Reading an Interface One Substitution at a Time: A Nanobody Against a Bacterial Glycosyltransferase

The target is 4,4'-diaponeurosporenoate glycosyltransferase from Actinomycetes, an enzyme of the family that attaches sugars to other molecules. The sequence used here may be only one domain of it.

Target sequence: MSTHATGEPVTRVDADEPVVARTTQPRPPAPAVGPTVSVVIPVRDDADHLDACLTLLGRQTRRPDEVVVVDNGSTDASALVARQHGARVVLEPRPGIPAAAAAGYDAARGELILRLDADTRPGPEWVAHAARVLADADVDAVSGVGRFDLRGPGGALLAHAYLGAYYGLGHLAAGHPVLWGSSAAFRADDWRRVRDQVTRSADVHDDLDLALALGPDLRVVVDRTWRVEVSARSLRPGRQWVQRFGRAFRTLRRQWDVMPPWERWEPRLRR

The site on the target is built mostly from loops. It includes R44 and D45, the stretch G73, S74 and T75, the proline-rich run P93, R94 and P95, and the pair A202 and D203. L91 lies on a strand, and R239 and Q243 sit on a helix. The surface therefore mixes positive charge, small polar groups and flat, greasy proline.

The binder is a nanobody, a single antibody domain of 112 residues, numbered here sequentially along the chain.

Starting binder sequence: EVQLVESGGGLVQAGGSLRLSCVASGIIIEDNWMAWYRQPPGNERDWVATINGDKPHYADSVKGRFTVSRDNAKNTLYLQMNSLEPEDTATYYCWDDDDGIWGQGTLVTVSS

Backbone model:
Amino acid sequence: MSTHATGEPVTRVDADEPVVARTTQPRPPAPAVGPTVSVVIPVRDDADHLDACLTLLGRQTRRPDEVVVVDNGSTDASALVARQHGARVVLEPRPGIPAAAAAGYDAARGELILRLDADTRPGPEWVAHAARVLADADVDAVSGVGRFDLRGPGGALLAHAYLGAYYGLGHLAAGHPVLWGSSAAFRADDWRRVRDQVTRSADVHDDLDLALALGPDLRVVVDRTWRVEVSARSLRPGRQWVQRFGRAFRTLRRQWDVMPPWERWEPRLRR
Amino acid sequence: EVQLVESGGGLVQAGGSLRLSCVASGIIIEDNWMAWYRQPPGNERDWVATINGDKPHYADSVKGRFTVSRDNAKNTLYLQMNSLEPEDTATYYCWDDDDGIWGQGTLVTVSS
Repeated sequence: MSTHATGEPVTRVDADEPVVARTTQPRPPAPAVGPTVSVVIPVRDDADHLDACLTLLGRQTRRPDEVVVVDNGSTDASALVARQHGARVVLEPRPGIPAAAAAGYDAARGELILRLDADTRPGPEWVAHAARVLADADVDAVSGVGRFDLRGPGGALLAHAYLGAYYGLGHLAAGHPVLWGSSAAFRADDWRRVRDQVTRSADVHDDLDLALALGPDLRVVVDRTWRVEVSARSLRPGRQWVQRFGRAFRTLRRQWDVMPPWERWEPRLRR
Repeated sequence: EVQLVESGGGLVQAGGSLRLSCVASGIIIEDNWMAWYRQPPGNERDWVATINGDKPHYADSVKGRFTVSRDNAKNTLYLQMNSLEPEDTATYYCWDDDDGIWGQGTLVTVSS
């Protein structure tokens, strides 16, 4: 029977750890545990999808060490839902996913950062899978694939076409694989090294921006066996597609101003 | 035609005030998440202020000096800028996050 001191501050404080032994047998130390995991979820006005996402995160075979939900201007119950699931809520008043994602990555306390969106449905092995891939010291960031929540095989076919084009064109533009924000993972230390190279402007794609910031020095991979389901609502035709292409162009242009595409490809062509 | 048009920029001495306007046409901005950004010369855009419904938020560098507001009857977003400093010199942009559109920008120059 082992009782540890309760009331340790929520913030990390090791220096004031009083060891108050109970007369119980101490539990053996846990086996060397892999890196700690923070899951980061930006959200705006998406309480129902967030509830489903957080329910599935509670059923992971490897539990994350924390879930950070970044409330990005929600007026619905999104923040309340997050708290009810025991997630740590961070308010980001700057509009857009790039600012919300960056705030979540900055707030994350885990050694690994796993990113998904509020409308993502991770399978039960999602956390464990990412941790296994990143246990390979030669892999610094991993991106997954998925399917859309449509009946029949259409969801998988549509995701294959969409992600195939995204990953293919992104790889060509970047000189390396890119990240998809619905299912991505990387190390917190690597975020801290590159965070000043990404923008928090709402008019870019944060996942693409981050991938181009990581890629010159770090290995980014796509793992086609790391799968999620996502809402098909983002596929509605209309003006949002013009905005997506606009964001993609702006994202590439800003990162190409830092390192142009011929410099990104030169190391790969020498190999 | 859907657009956001900023106005009210200009040259002002340090310590002075300006009021920027952002007039929306072709869309209704009531209840939208609206924001002001600024782009100093040679730099990327920086967030200045947000209004979501009637709840404003401000960057630390402008809190207490700038006020964002909205007049739904005129479909217009405002930025009242007081106690201006030379580091406030930038092109100011209006952003509508719900529709994903930028205004054209209005230049503010604060002379020392």

In the starting model, binder W33 in CDR1 lies against R44, N72, G73, R94 and P95. In CDR2, T50 and N52 hydrogen-bond to the backbone of P93 and G73, and H57 rests on P93. In CDR3, D97 and D98 form salt bridges with R44, W95 covers P95 and A202, and the backbone of D99 hydrogen-bonds to Q243.

Structures and binding changes alike come from a computational model that scores predicted interfaces; none of them is measured. Each variant below is compared with the incumbent, the best design so far.

What happens with two substitutions together, W to L at position 33 and T to L at position 50? W33 covers five target residues, while T50 hydrogen-bonds to the backbone of P93 and touches P95.
Result: Predicted binding is much weaker, and the incumbent stays. The model gives no reliable placement for either leucine. Leucine at position 50 cannot make threonine's side-chain hydrogen bond, which may contribute, but this pair alone cannot assign the blame.

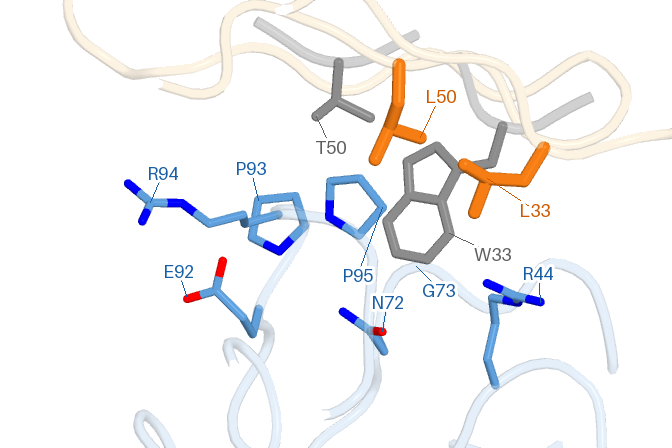
W33L and T50L in close-up, with the old side chains gray, the new ones orange and the target's residues, including R44, P93 and P95, blue. In every panel, a dashed line is a polar contact in that particular model; a bond that most other predictions lack is treated as absent in the text.

What if only position 33 changes, W to L, and T50 stays? The tryptophan starts with the same broad contacts.
Result: The substitution is computed to be favorable, and this variant becomes the incumbent. L33 keeps only R44 and P95, but N52 gains a hydrogen bond to D45 and contact with T75, and K55 gains a hydrogen bond to the backbone of S74. The smaller side chain possibly lets CDR2 settle closer. Since L33 does well alone, the trouble in the previous pair appears to come with L50.

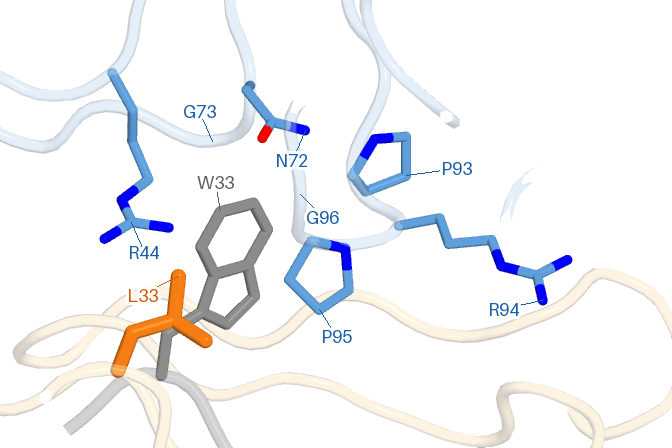
W33L in close-up, with target residues R44, G73, R94 and P95 among those drawn.

Does CDR2 tolerate G to P at position 53? G53 has no steady contact with the target.
Result: This variant underperforms the incumbent in silico, so L33 with G53 is kept. P53 does touch T75, but N52 loses D45 and T75, and K55 loses its bond to S74. Proline is rigid, and it may disturb the loop that positions these neighbors.

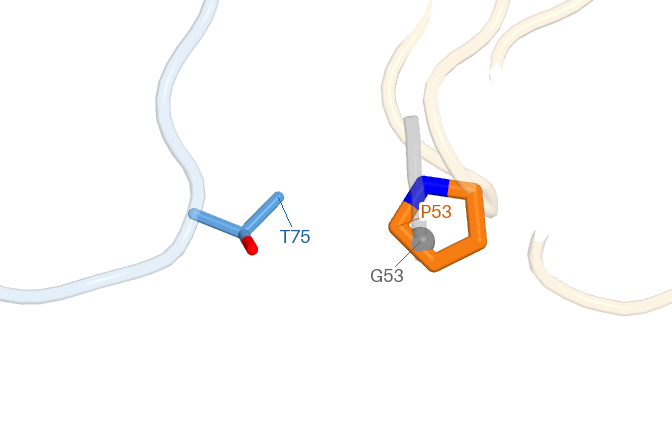
G53P in close-up, with target residue T75.

In CDR3, what does G to V at position 100 do? G100 only grazes Q243.
Result: The substitution is predicted to be neutral, and the incumbent is unchanged. V100 rests more fully on Q243. A greasy side chain against a polar one probably gains little.

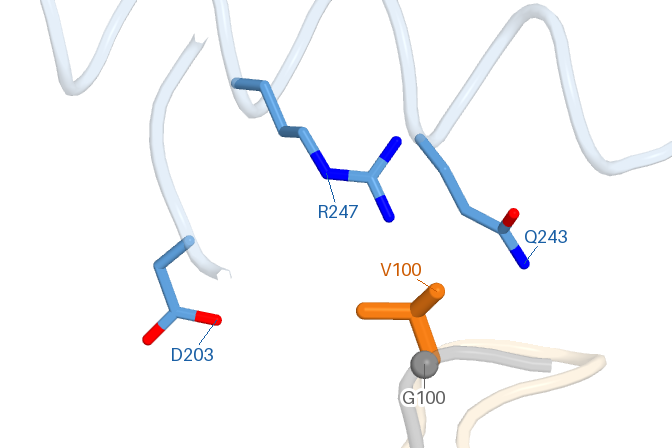
G100V in close-up, with target residues D203, Q243 and R247.

Is there room for A to L at position 35? This CDR1 alanine makes slight contact with P95.
Result: The substitution is predicted to destabilize the complex strongly, and the incumbent holds. The new leucine has no dependable modelled position at the interface. Its extra bulk is the likely problem.

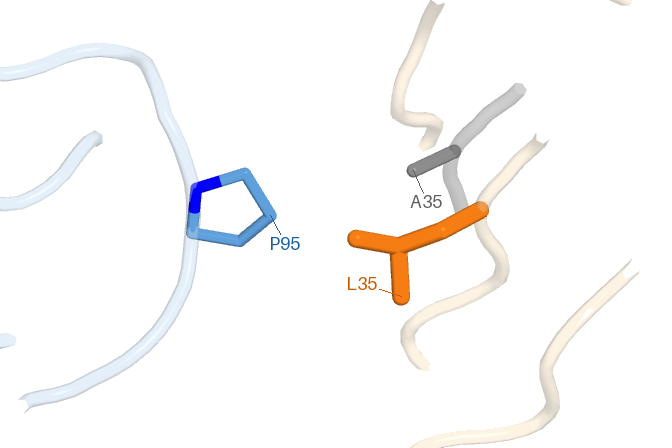
A35L in close-up, with target residue P95.

How does the design respond to K to Y at position 55 along with D to Q at position 99? K55 hydrogen-bonds to the backbone of S74 and touches T75; D99 reaches Q243 through its own backbone.
Result: Predicted binding is about level, so the incumbent remains. Y55 keeps T75 but not the bond to S74, and Q99 keeps the backbone bond to Q243. T50 regains its bond to the backbone of P93, while W102 loses contact with D203. A bond made by the backbone can survive a change of side chain, which fits the result at position 99.

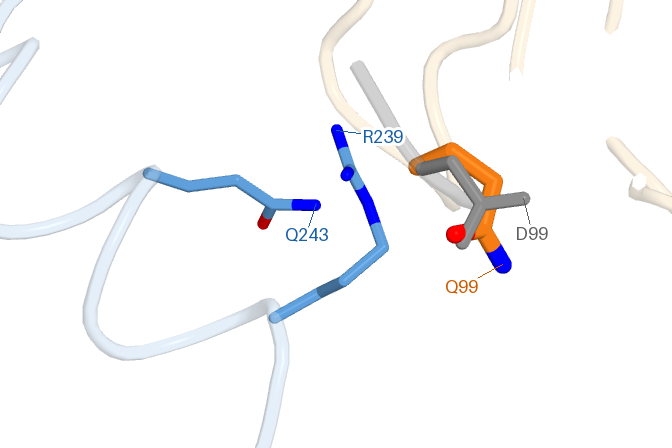
D99Q in close-up, with target residues R239 and Q243.

What follows from L to Q at position 33 combined with G to D at position 53? L33 covers R44 and P95; G53 has no steady partner.
Result: The pair is computed to be very unfavorable, and the incumbent stays. Neither new side chain is placed with confidence. Putting polar glutamine where leucine met proline may cost something, but the two changes cannot be separated.

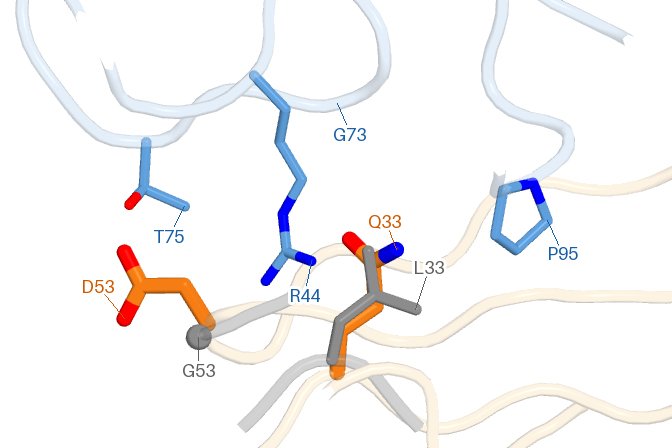
L33Q and G53D in close-up, with target residues R44, G73, T75 and P95.

Does glutamine at position 33 fare differently beside N to W at position 52? L33 touches R44 and P95, while N52 bonds to D45 and the backbone of G73 and also touches T75.
Result: Predicted binding is again much weaker, and the incumbent is kept. Q33 hydrogen-bonds to R44 and to the backbone of N72, and W52 covers G73 and P93. However, N52's bonds are gone, and K55 loses S74 and T75. The loss of those polar contacts may outweigh the new ones, though neither substitution is isolated.

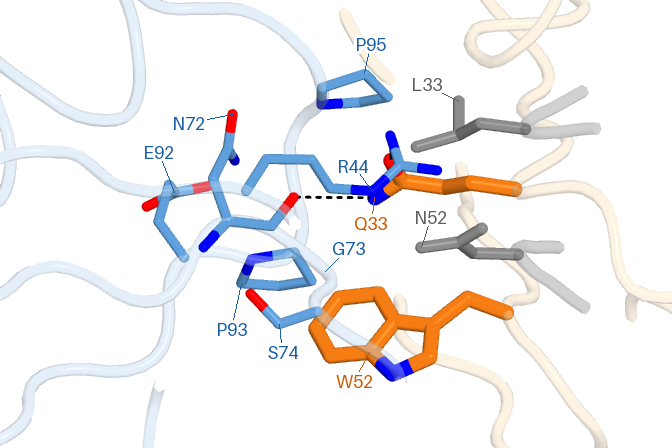
N52W and L33Q in close-up, with R44, N72, G73 and P93 among the target residues drawn.

Can CDR3 accept D to Y at position 97 and D to S at position 99? D97 forms a salt bridge with R44, and the backbone of D99 bonds to Q243.
Result: The variant falls far behind in silico, leaving the incumbent in place. The model cannot settle either new residue. Tyrosine lacks the negative charge that pairs with R44, a plausible cause, although serine changes at the same time.

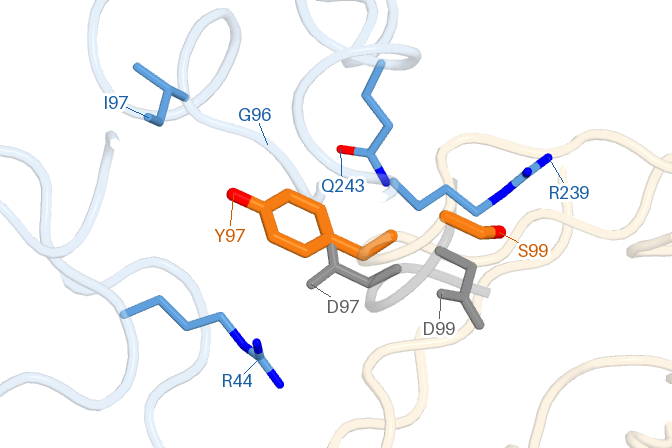
D97Y and D99S in close-up, with target residues R44, R239 and Q243 among those drawn.

If position 35 is made smaller, A to G, what changes? A35 has only its slight contact with P95.
Result: The substitution is predicted to be deleterious, and the incumbent stays. G35 has no steady contact, L33 loses P95, W95 loses A202, and W102 loses its hydrogen bond to D203. Glycine is smaller and more flexible, so it may support the surrounding loops less well.

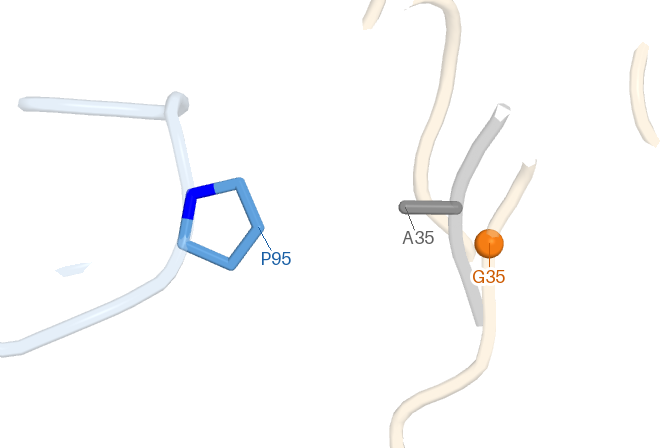
A35G in close-up, with target residue P95.

What does D to A at position 97, taken alone, reveal? The aspartate holds its salt bridge with R44.
Result: Predicted binding is much weaker, and the incumbent remains. No trustworthy position emerges for A97. Alanine has no charge to offer R44, which probably explains much of the loss.

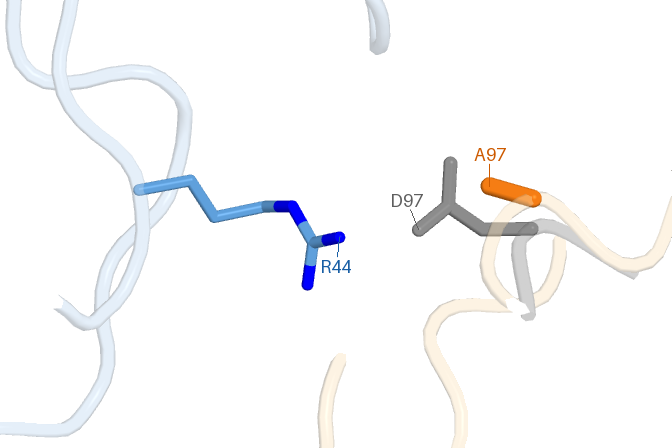
D97A in close-up, with target residue R44.

How do two aromatic residues perform, H to Y at position 57 and D to F at position 99? H57 rests on L91 and P93, and D99 bonds to Q243 through its backbone.
Result: The pair outperforms the incumbent in silico and replaces it. Y57 adds G73 to its contacts. F99 lies on R239 and keeps the backbone bond to Q243, and T50 regains its bond to the backbone of P93. Larger aromatic surfaces may suit both places, but the gain belongs to the pair.

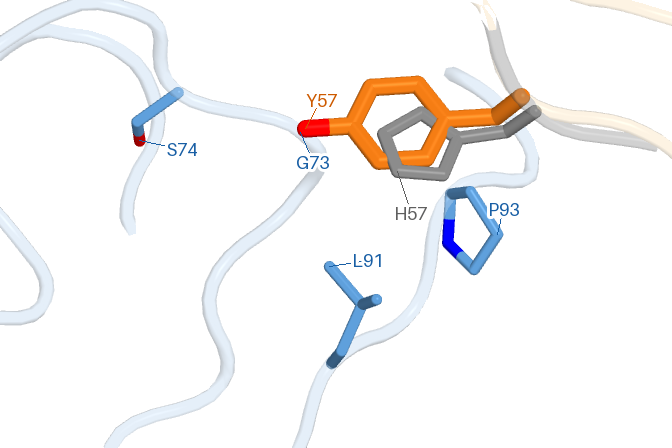
H57Y in close-up, with target residues G73, S74, L91 and P93.

What about D to V at position 54 with G to Y at position 100? D54 has no steady contact, and G100 only brushes Q243.
Result: The variant is computed to be unfavorable, so Y57 and F99 carry forward without it. V54 still touches nothing steadily, while Y100 covers Q243 and R247, and A35 gains P95. The contacts improve on paper and do not explain the drop.

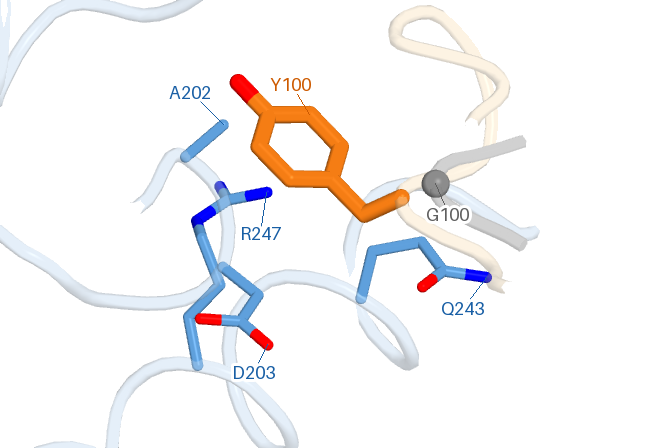
G100Y in close-up, with target residues A202, D203, Q243 and R247.

Will CDR2 take two tyrosines, T to Y at position 50 and N to Y at position 52? T50 bonds to the backbone of P93 and touches P95; N52 bonds to D45 and the backbone of G73 and touches T75.
Result: The substitutions are predicted to destabilize the complex severely, and the incumbent stays. Neither tyrosine gets a reliable placement. Both are much bulkier than the residues they replace, which may crowd the site, but their effects are not separated.

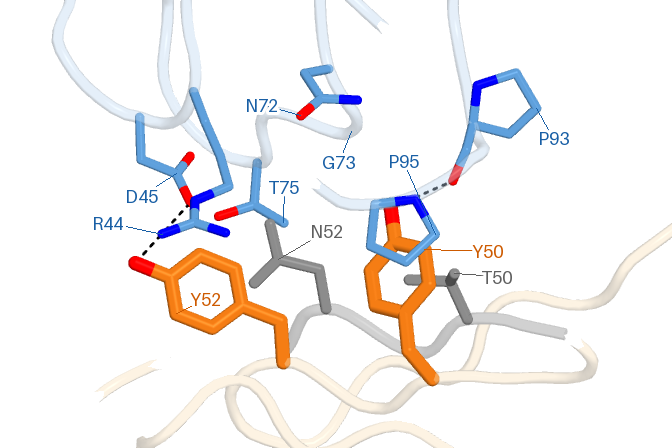
N52Y and T50Y in close-up, with D45, G73, P93 and P95 among the target residues drawn.

Does G to P at position 53 behave differently now that Y57 and F99 are present? G53 now makes a faint contact with T75.
Result: Predicted binding is weaker, and the incumbent is retained. P53 sits more firmly on T75, but N52 loses D45 and T75, and K55 loses T75. As before, the rigid proline seems to disturb its neighbors.

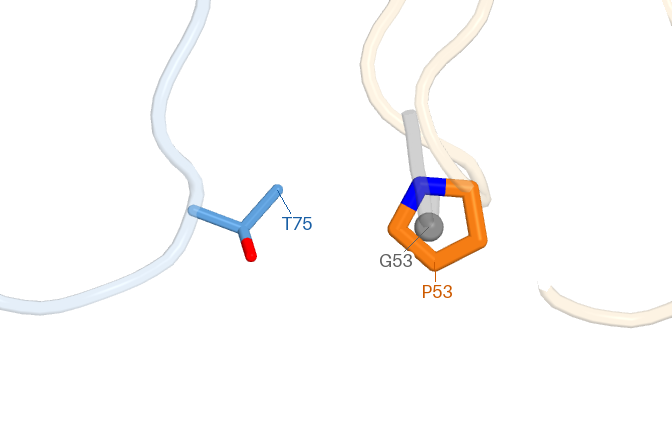
G53P in close-up, with target residue T75.

Finally, what comes of G to K at position 53 with Y to F at position 57? G53 barely meets T75, and Y57 covers G73, L91 and P93.
Result: The pair is predicted to be beneficial and becomes the incumbent. K53 lies along T75, and F57 keeps G73 and P93 but gives up L91. Lysine's long, flexible chain may add contact without proline's rigidity. How much each substitution contributes is unknown.

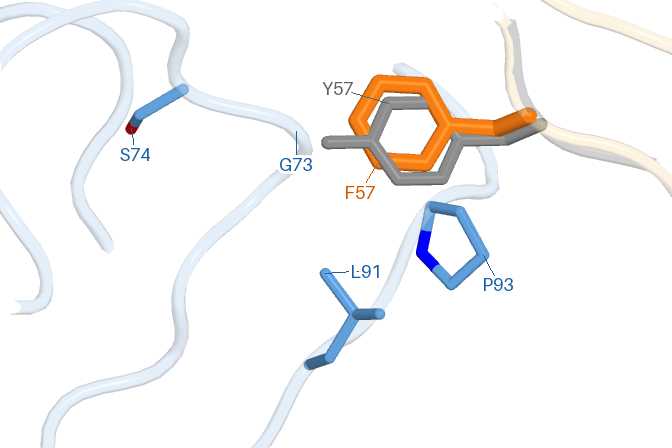
Y57F in close-up, with target residues G73, S74, L91 and P93.

This last variant is the best design overall. It carries L33, K53, F57 and F99, and its predicted binding is much stronger than that of the starting design.

Final binder sequence: EVQLVESGGGLVQAGGSLRLSCVASGIIIEDNLMAWYRQPPGNERDWVATINKDKPFYADSVKGRFTVSRDNAKNTLYLQMNSLEPEDTATYYCWDDDFGIWGQGTLVTVSS

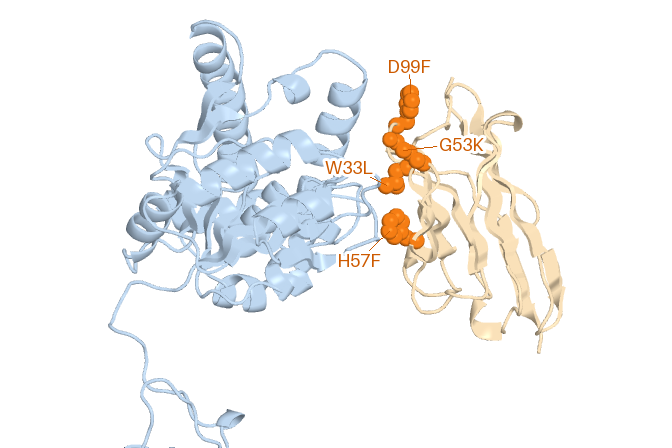
The whole final complex, with the target pale blue, the binder pale orange and the side chains that differ from the start shown as orange spheres.

What does this target want from a binder? The predictions favor a negative charge at position 97 to meet R44: alanine there is strongly unfavorable by itself, and tyrosine fails in company with another change. At position 33 they favor leucine, a mid-sized greasy residue against R44 and P95. Tryptophan is weaker, and glutamine appears only in poor pairs. Position 35 is best left as alanine, since both leucine and glycine lower predicted binding.

In CDR2, keep T50 and N52, small and polar, facing P93, P95, D45 and G73. Leucine at position 50 looks harmful, and the bulky aromatics tried at positions 50 and 52 appear only in failing pairs. At position 53, avoid proline, which underperforms in two backgrounds; lysine is promising but untested alone. Position 57 seems to suit an aromatic against G73 and P93, again judged only from pairs.

At position 99, phenylalanine can cover R239 while the backbone keeps its bond to Q243, though its share of the gain is unproven. Position 100 gains nothing from valine, and tyrosine there appears only in a weaker pair. The broader lesson is that a new contact is not automatically a better interface: check what the neighboring residues lose.